Engineer: A tyrosine stands out at this site, sitting in a loop just beyond a tryptophan. The target is a NUMOD4 domain-containing protein from Saprospirales, possibly just one domain of it.

Target sequence: METNTTKSFWNECWAKVTTRVPTKQKDYYFSDYGRVKSIDKVTEKEQFLKGSKTIQGFMLLNLRLEGDSTQGSYIHKLVAEEFCKKENDAQKFVVHIDQDNLNNHYQNLKWMTQREMTDFQIKNGVYDPKNRKPSPLNKMNPTRVLSLKKRLKEGKTKKQILAKNFKITMAQLRKIEKGIDWGYITLEDDDNKNSSS

Starting nanobody: DVQLQESGGGSVQAGGSLTLSCTASGLEVYRLEMGWYRQAPGKERELIATIFANGIAKYKDSVQGRFIITRDNTGDNTKSTVTLQMNRLKPEDTAVYYCNTFDYLEGKNTWGQGTRVTVSS

Predicted starting complex, target first:
């Protein structure tokens, strides 16, 4: 999942990246949704960042430090360290539950022991691409919710077809439409009443 | 499956305080986002406070500074208790309050049965 450029979702929580020495020009932040951004220390200009994909398929955030050095931080580790609780201290590895290394939402991340991780990989067929289990079918995220709400407002496509295209049930679609689920993901055209924040 | 049990609520005069409690039970509930919604008569249900597994809380502007959400789940990873302390209550806070958990991977909310709060002038 690519990070979208929406400023902030109402229930999105941000934390500052800790560095060994101060950063050079910007402060860096990560969220429980797995998004990353920088804020310029002088101008206070906010910029959402995509990060870099490693060979193993993880997302890496590169930070510029004083002294012209850099610090690379795995986004999934940042998120898990801040937003995910370990069950015990032996759990030292962070695993993507849906097996999508780009999905760094904290509920998709779990601390595991080596044994738990190995058991998870065997159960889900990770080392056989032809038999790899697909990610959970319900892949709603803020960007897809915005797209769905936009399509619902336009009224040009039957709701049953939209539910099929977004791989959700009609019950799920109606909850999103009524704001029961994902209620703070709003269309800009309709958010004048909510724009004060 | 997550099971929610709410308690608290009732009637109070404006300026008073009430505390709501919600215990979530289930496998790995400590990882879930929990929160409180409310529904005033004739209005849509609105999210008013959210608390994350690590204890960080967020509030709607209308309750910021008056309501305090806390999460207490020391020990058992299969239970999580969230408390909503409501201070300086106003008549417009009159509503049914619902405890909620949200599972992002399944896209699923679980709701409590609702707890009535009435604030009289």
């Amino acid at each position: 999942m690519e990070t979208n450029t929406t400023k902030s979702f109402w229930n999105e929580c941000w934390a500052k990246v800790t560095t060994r020495v101060p950063t050079k020009q910007k402060d860096y932040y990560f969220s429980d949704y797995g998004r990353v951004k920088s804020i310029d220390k002088v101008t206070e200009k906010e910029q959402f960042l995509k990060g870099s994909k490693t060979i193993q398929g993880f997302m890496l955030l590169n930070l510029r430090l004083e002294g012209d050095s850099t610090q690379g931080s795995y986004i999934h580790k940042l998120v898990a360290e801040e937003f995910c609780k370990k069950e015990n201290d032996a759990q030292k590895f962070v695993v993507h539950i849906d097996q999508d290394n780009l999905n760094n939402h904290y509920q998709n991340l779990k601390w595991m022991t080596q044994r738990e991780m190995t058991d998870f990989q065997i159960k889900n067929g990770v080392y056989d691409p032809k038999n790899r289990k697909p990610s959970p079918l319900n892949k709603m995220n803020p960007t897809r919710v915005l797209s769905l709400k936009k399509r619902l407002k336009e009224g040009k496509t039957k709701k049953q077809i939209l539910a099929k295209n977004f791989k959700i049930t009609m019950a799920q679609l109606r909850k999103i439409e009524k704001g029961i689920d994902w209620g703070y993901i709003t269309l800009e055209d309709d958010d004048n009443k909510n724009s004060s924040s | 499956d997550v099971q929610l049990q709410e308690s608290g609520g009732g009637s109070v005069q404006a300026g008073g305080s009430l505390t709501l409690s919600c215990t979530a039970s289930g496998l790995e509930v400590y990882r879930l986002e929990m929160g409180w919604y409310r529904q005033a008569p004739g209005k849509e249900r609105e999210l008013i406070a959210t608390i994350f597994a690590n204890g960080i809380a967020k509030y709607k502007d209308s309750v910021q500074g008056r309501f305090i959400i806390t999460r207490d789940n020391t020990g058992d990873n299969t239970k999580s208790t969230v408390t909503l302390q409501m201070n300086r209550l106003k008549p417009e806070d009159t509503a049914v309050y619902y405890c909620n958990t949200f599972d992002y991977l399944e896209g699923k909310n679980t709701w409590g049965q609702g707890t009535r709060v009435t604030v009289s002038s």

Analyst: Every structure and outcome here is computed, not measured. Numbering runs sequentially along each chain, with no antibody scheme. The starting binder has no reliably predicted placement on the target.

Engineer: Does the binder replacement F52→K, in CDR2, weaken its hold?

Analyst: No, the predicted hold becomes far firmer. K52 forms a salt bridge with target D32, hydrogen-bonds to the N11 backbone and lies against C13. A charge pairing that phenylalanine cannot offer plausibly anchors the binder. This candidate becomes the parent sequence.

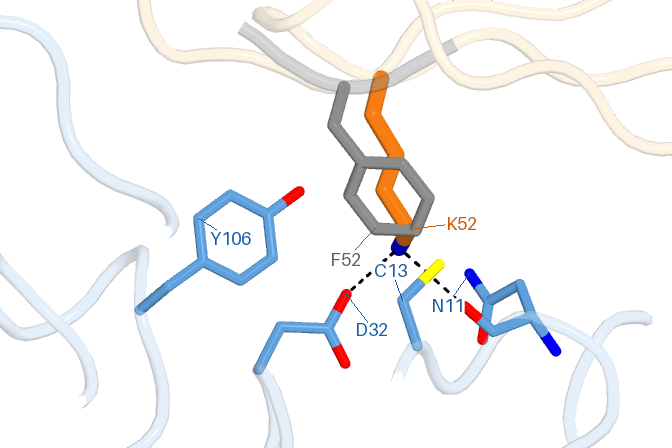
F52→K, with the old side chain gray, the new one orange, and target N11, C13, D32 and Y106 blue. Only one of the repeated predictions is pictured each time, with dashes for its possible hydrogen bonds; some don't hold up in repeat predictions, and the text doesn't count them.

Engineer: Would D103→E in CDR3 improve on the parent sequence?

Analyst: No, it is predicted to be a lateral change. Either acid only grazes target Q107, so the extra length finds no use.

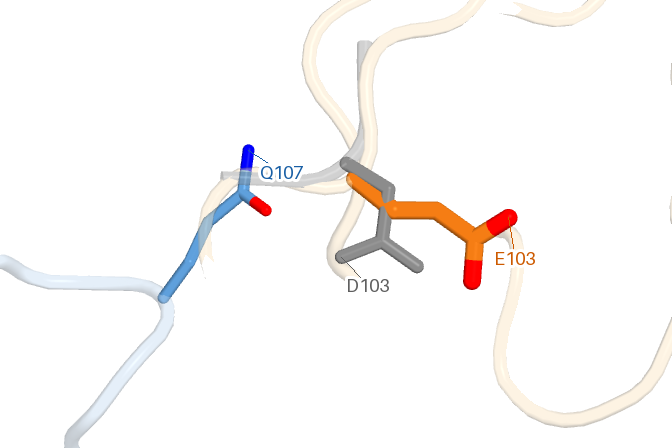
D103→E beside target Q107.

Engineer: With R31→M in CDR1, is the complex more or less stable?

Analyst: Far less stable, in the model. R31 hydrogen-bonds to the backbone of target Q107, while methionine merely brushes Y106 and Q107. Binder Y30 also loses target E87, and binder F102 its backbone bond to Q107. Arginine's hydrogen-bond donors probably secure this area.

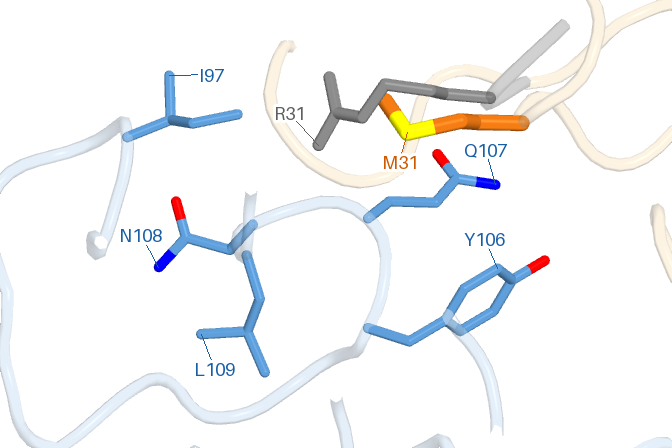
R31→M near target Y106, Q107 and L109.

Engineer: Does E33→R in CDR1 loosen the grip?

Analyst: Yes, the predicted grip is much weaker. Glutamate's hydrogen bond to target N11 gives way to arginine resting against Y184, and binder K52 slips off target C13. Binder Y104 gains a bond to target N103, but the longer, positive side chain seems a poor fit.

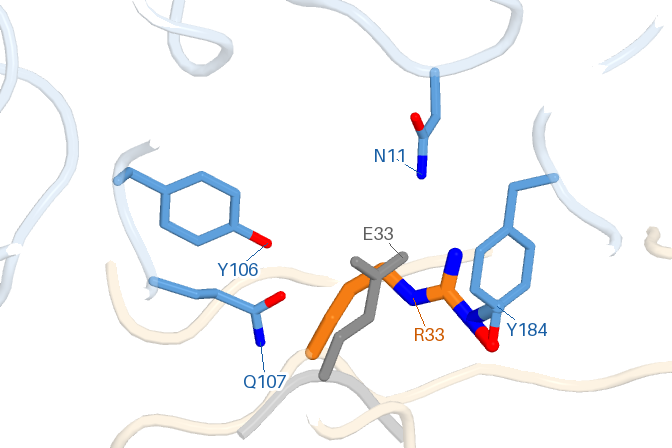
E33→R near target N11 and Y184.

Engineer: Would D103→Q be an improvement?

Analyst: No, the prediction is about level. Glutamine also skims target Q107. Binder Y104 gains a hydrogen bond to target N103, while binder Y30 and F102 lose theirs to E87 and Q107. The charge at 103 looks dispensable.

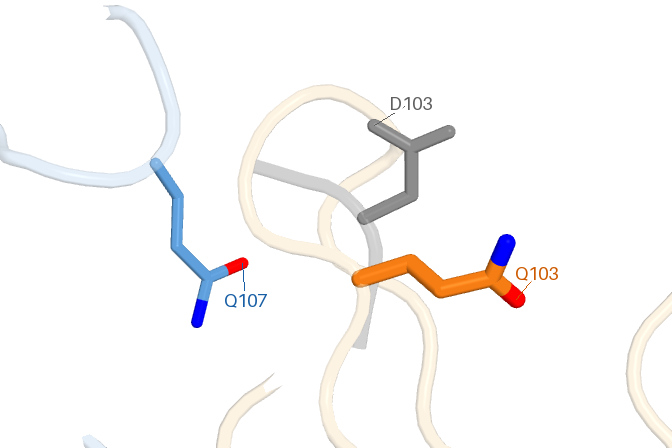
D103→Q beside target Q107.

Engineer: How does Y104→D in CDR3 affect stability?

Analyst: Predicted stability falls sharply. The tyrosine lies against target H105, Q107, P142 and W182. Aspartate keeps the backbone bond to Q107 and hydrogen-bonds to H105, but no longer reaches P142 or W182. Binder I56 also leaves target C13, while binder K58 gains a bond to the target W10 backbone. The ring's broad surface is probably missed.

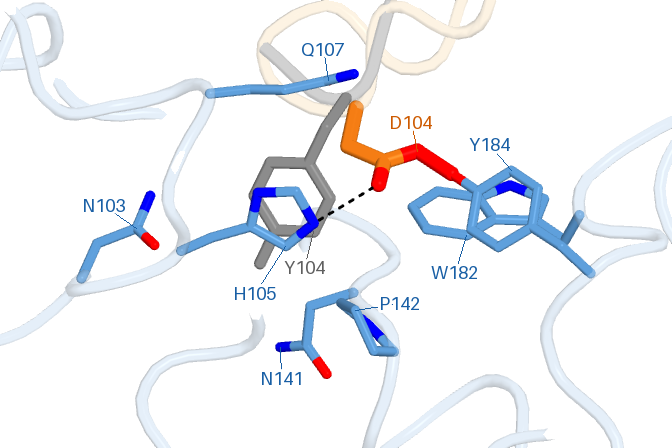
Y104→D among target H105, Q107, P142 and W182.

Engineer: Does D103→G cost the binder any hold?

Analyst: No, the modelled hold is essentially unaffected. The faint contact with target Q107 survives without a side chain, suggesting that side chain contributes little.

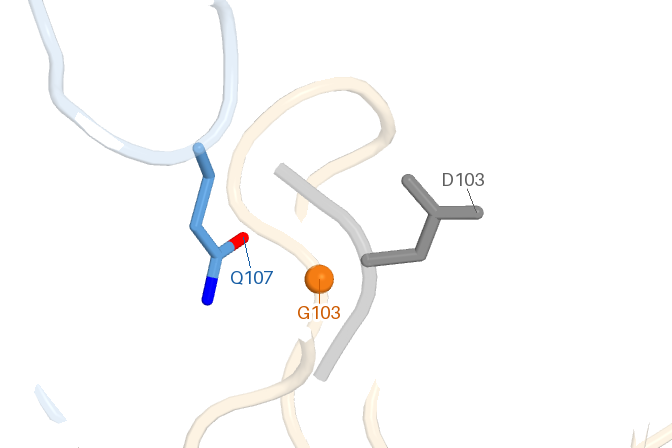
D103→G beside target Q107.

Engineer: Would E33→A do better than the parent sequence?

Analyst: No, it is a predicted setback, though milder than arginine. Alanine touches target Y184 but cannot hydrogen-bond to N11. Both replacements lose that bond, which points to a need for glutamate's polar tip.

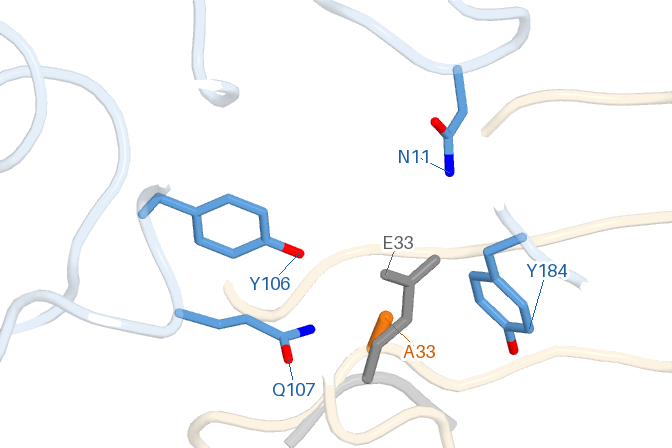
E33→A near target N11 and Y184.

Engineer: More or less stable with Y104→E?

Analyst: Less stable, as computed. Glutamate hydrogen-bonds to target Y33, H105 and Y106 and meets Y184, but gives up P142 and W182. Binder L105 shifts from target I97 to H105. The added polar bonds apparently cannot replace aromatic packing.

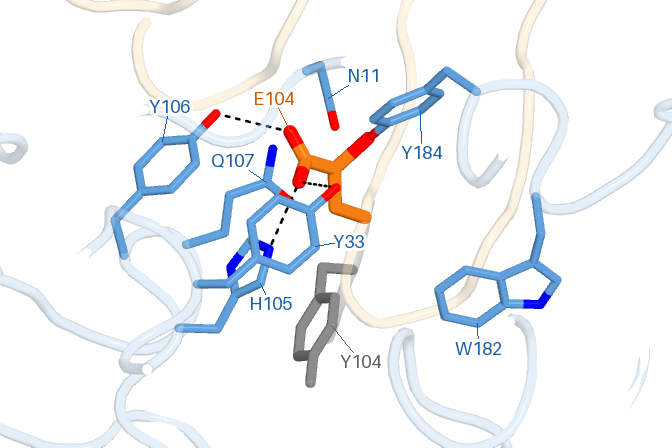
Y104→E among target Y33, H105, Y106, W182 and Y184.

Engineer: Does Y104→N reduce the hold?

Analyst: Yes, the predicted hold is reduced. Asparagine stays against target H105 and Q107 and hydrogen-bonds to Y184, yet also loses P142 and W182. Since it is neutral, negative charge alone is unlikely to explain the results here. Ring loss is common to them all.

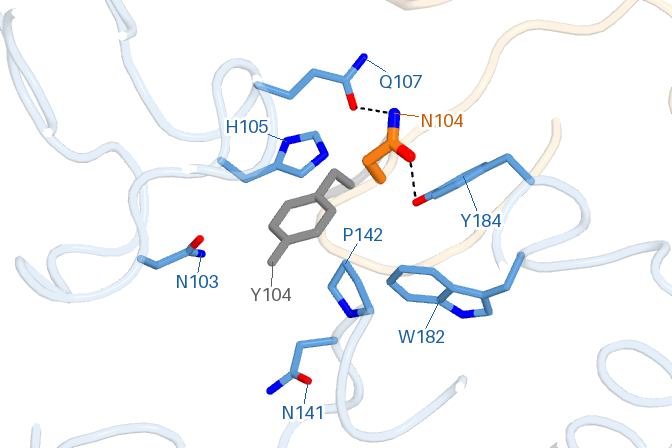
Y104→N among target H105, Q107, P142, W182 and Y184.

Engineer: Would K58→S in CDR2 be a step forward?

Analyst: Yes, a predicted improvement, and it joins the parent sequence. Serine sits against target W10 and N11 as lysine does, while binder K52 loses touch with target C13. The contacts don't explain the gain, though a small, neutral residue may fit more easily.

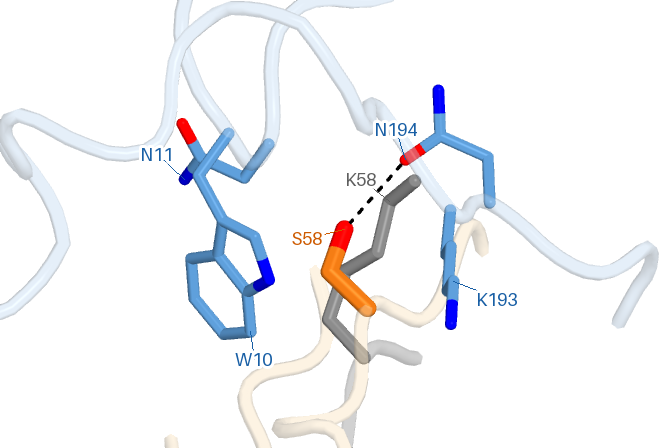
K58→S beside target W10 and N11.

Engineer: What does Y30→N in CDR1 do to the complex?

Analyst: It is expected to be less stable. Tyrosine rests against target K85 and E87 and hydrogen-bonds to E87. Asparagine makes no lasting contact, probably because it is too short.

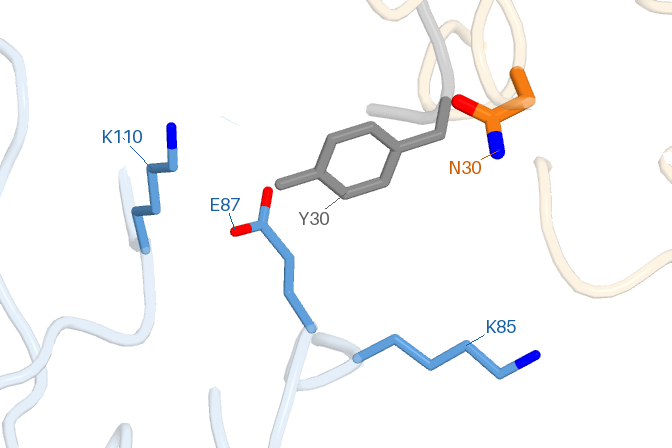
Y30→N near target K85 and E87.

Engineer: Does G55→A in CDR2 weaken the hold?

Analyst: No, the predicted hold becomes firmer, and the parent sequence takes this replacement too. Neither residue consistently touches the target, so contacts offer no explanation. Alanine might stiffen the loop, but that is conjecture.

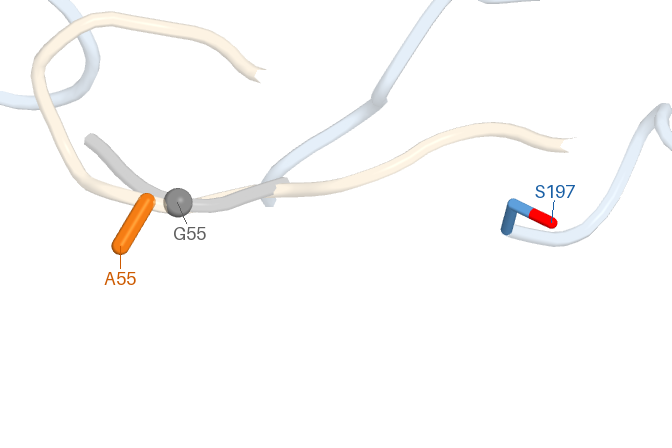
G55→A with target S197.

Engineer: Would F102→Y in CDR3 improve matters?

Analyst: No, the model shows a setback. Both rings lie against target W182 and Y184, and the hydroxyl finds no target partner, which may be costly. Elsewhere, binder K108 meets target D181, and binder Y59 loses its backbone bond to target W10.

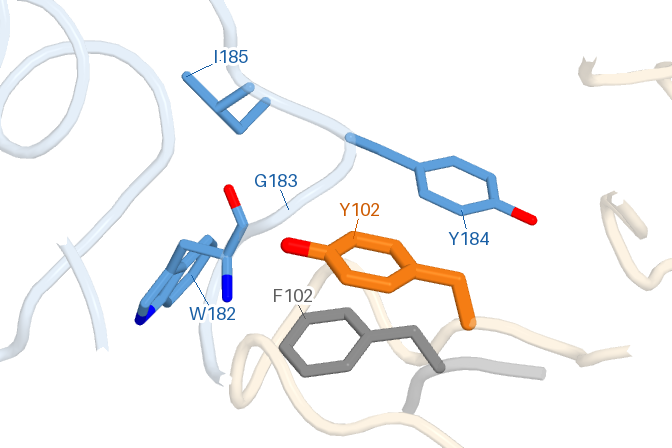
F102→Y against target W182 and Y184.

Engineer: Is the complex more or less stable with G35→V in CDR1?

Analyst: Less stable, by prediction. Glycine's backbone hydrogen-bonds to target Y184, whereas valine has no persistent contact. Binder E33 also leaves Y184, and binder R31 loses bonds to target Q107 and L109 while nearing the like-charged K110. Valine's branched bulk probably prevents a close approach.

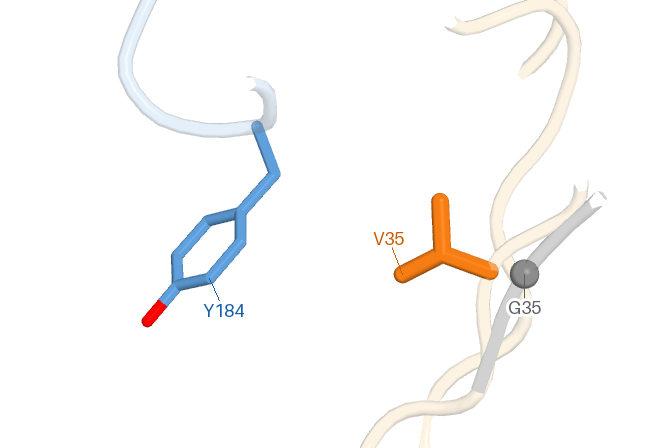
G35→V beside target Y184.

Engineer: Does Y59→T in CDR2 loosen the hold?

Analyst: No, the computed hold is about the same. The backbone bond to target W10 fades to a light touch, so neither that bond nor the ring seems essential.

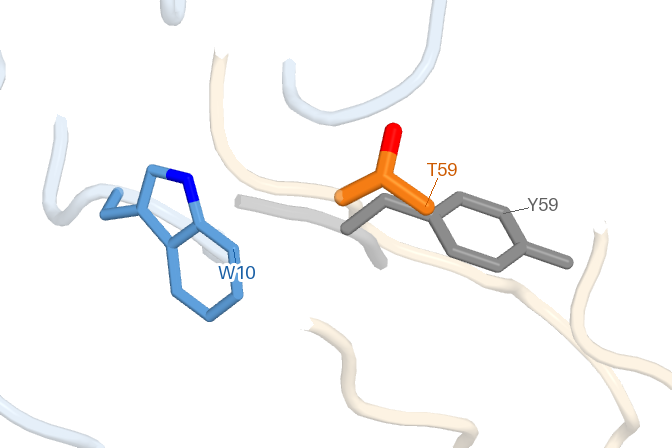
Y59→T beside target W10.

Engineer: Would K52→N beat the parent sequence?

Analyst: No, it is a large predicted setback. Asparagine retains contact with target Y106 but loses the D32 salt bridge and the bond to N11's backbone. Binder Y30, R31 and E33 lose contacts too, despite binder N54 and F102 gaining bonds to target F83 and Q107. With phenylalanine also faring poorly, lysine's reach and charge look central.

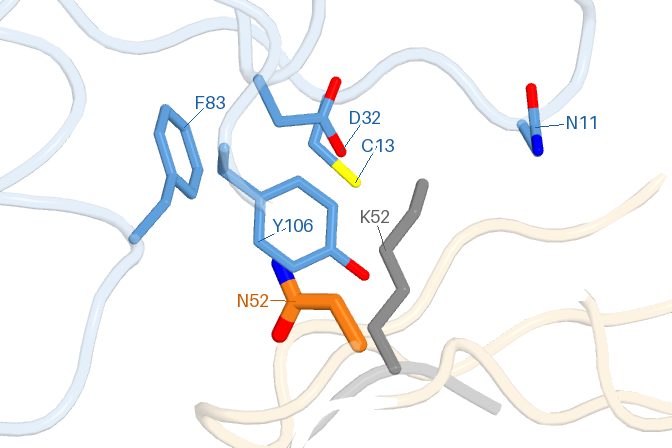
K52→N near target N11, D32 and Y106.

Engineer: And how stable is the complex with L105→I in CDR3?

Analyst: About equally stable, as modelled. Isoleucine keeps leucine's contact with target I97 and adds D98 and N108, without evident benefit. Binder K108 meets target D181 and binder Y59 loses its bond to target W10, just as with F102→Y, so those shifts probably don't explain that earlier setback.

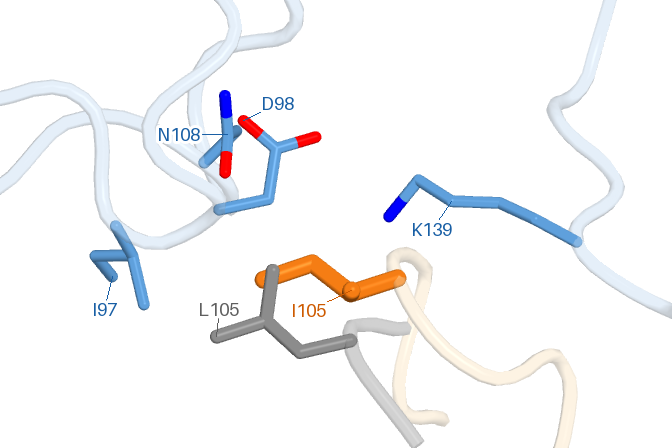
L105→I near target I97, D98 and N108.

Engineer: Which design comes out best overall?

Analyst: The one carrying F52→K, K58→S and G55→A. Its predicted binding is far better than the start's, with a confidently modelled interface.

Final sequence: DVQLQESGGGSVQAGGSLTLSCTASGLEVYRLEMGWYRQAPGKERELIATIKANAIASYKDSVQGRFIITRDNTGDNTKSTVTLQMNRLKPEDTAVYYCNTFDYLEGKNTWGQGTRVTVSS

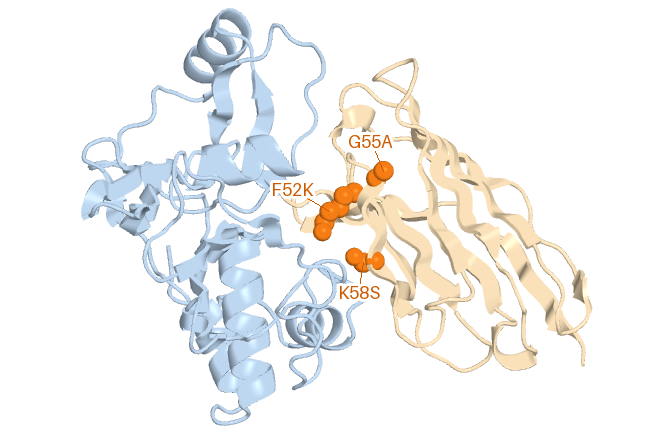
The final complex, with the target pale blue, the binder pale orange and side chains that differ from the start as orange spheres.

Engineer: So what does this target want from a binder?

Analyst: The predictions favor lysine at binder 52 to pair with target D32, arginine at 31 to bond with the backbone at Q107 and L109, and glutamate at 33 for N11 and Y106. Target Y184, the loop tyrosine, is surrounded by binder residues including G35, F102 and Y104, and seems to suit glycine at 35 and aromatic rings at the other two. Tyrosine at binder 30 covers target K85 and E87. Serine at 58 and alanine at 55 are favored for less clear reasons, while 59, 103 and 105 tolerate the replacements tried.

The predictions argue against removing the charge at binder 31, 33 or 52, reversing it at 33, adding bulk at 35 or a hydroxyl at 102, and trading the rings at 30 and 104 for smaller polar side chains.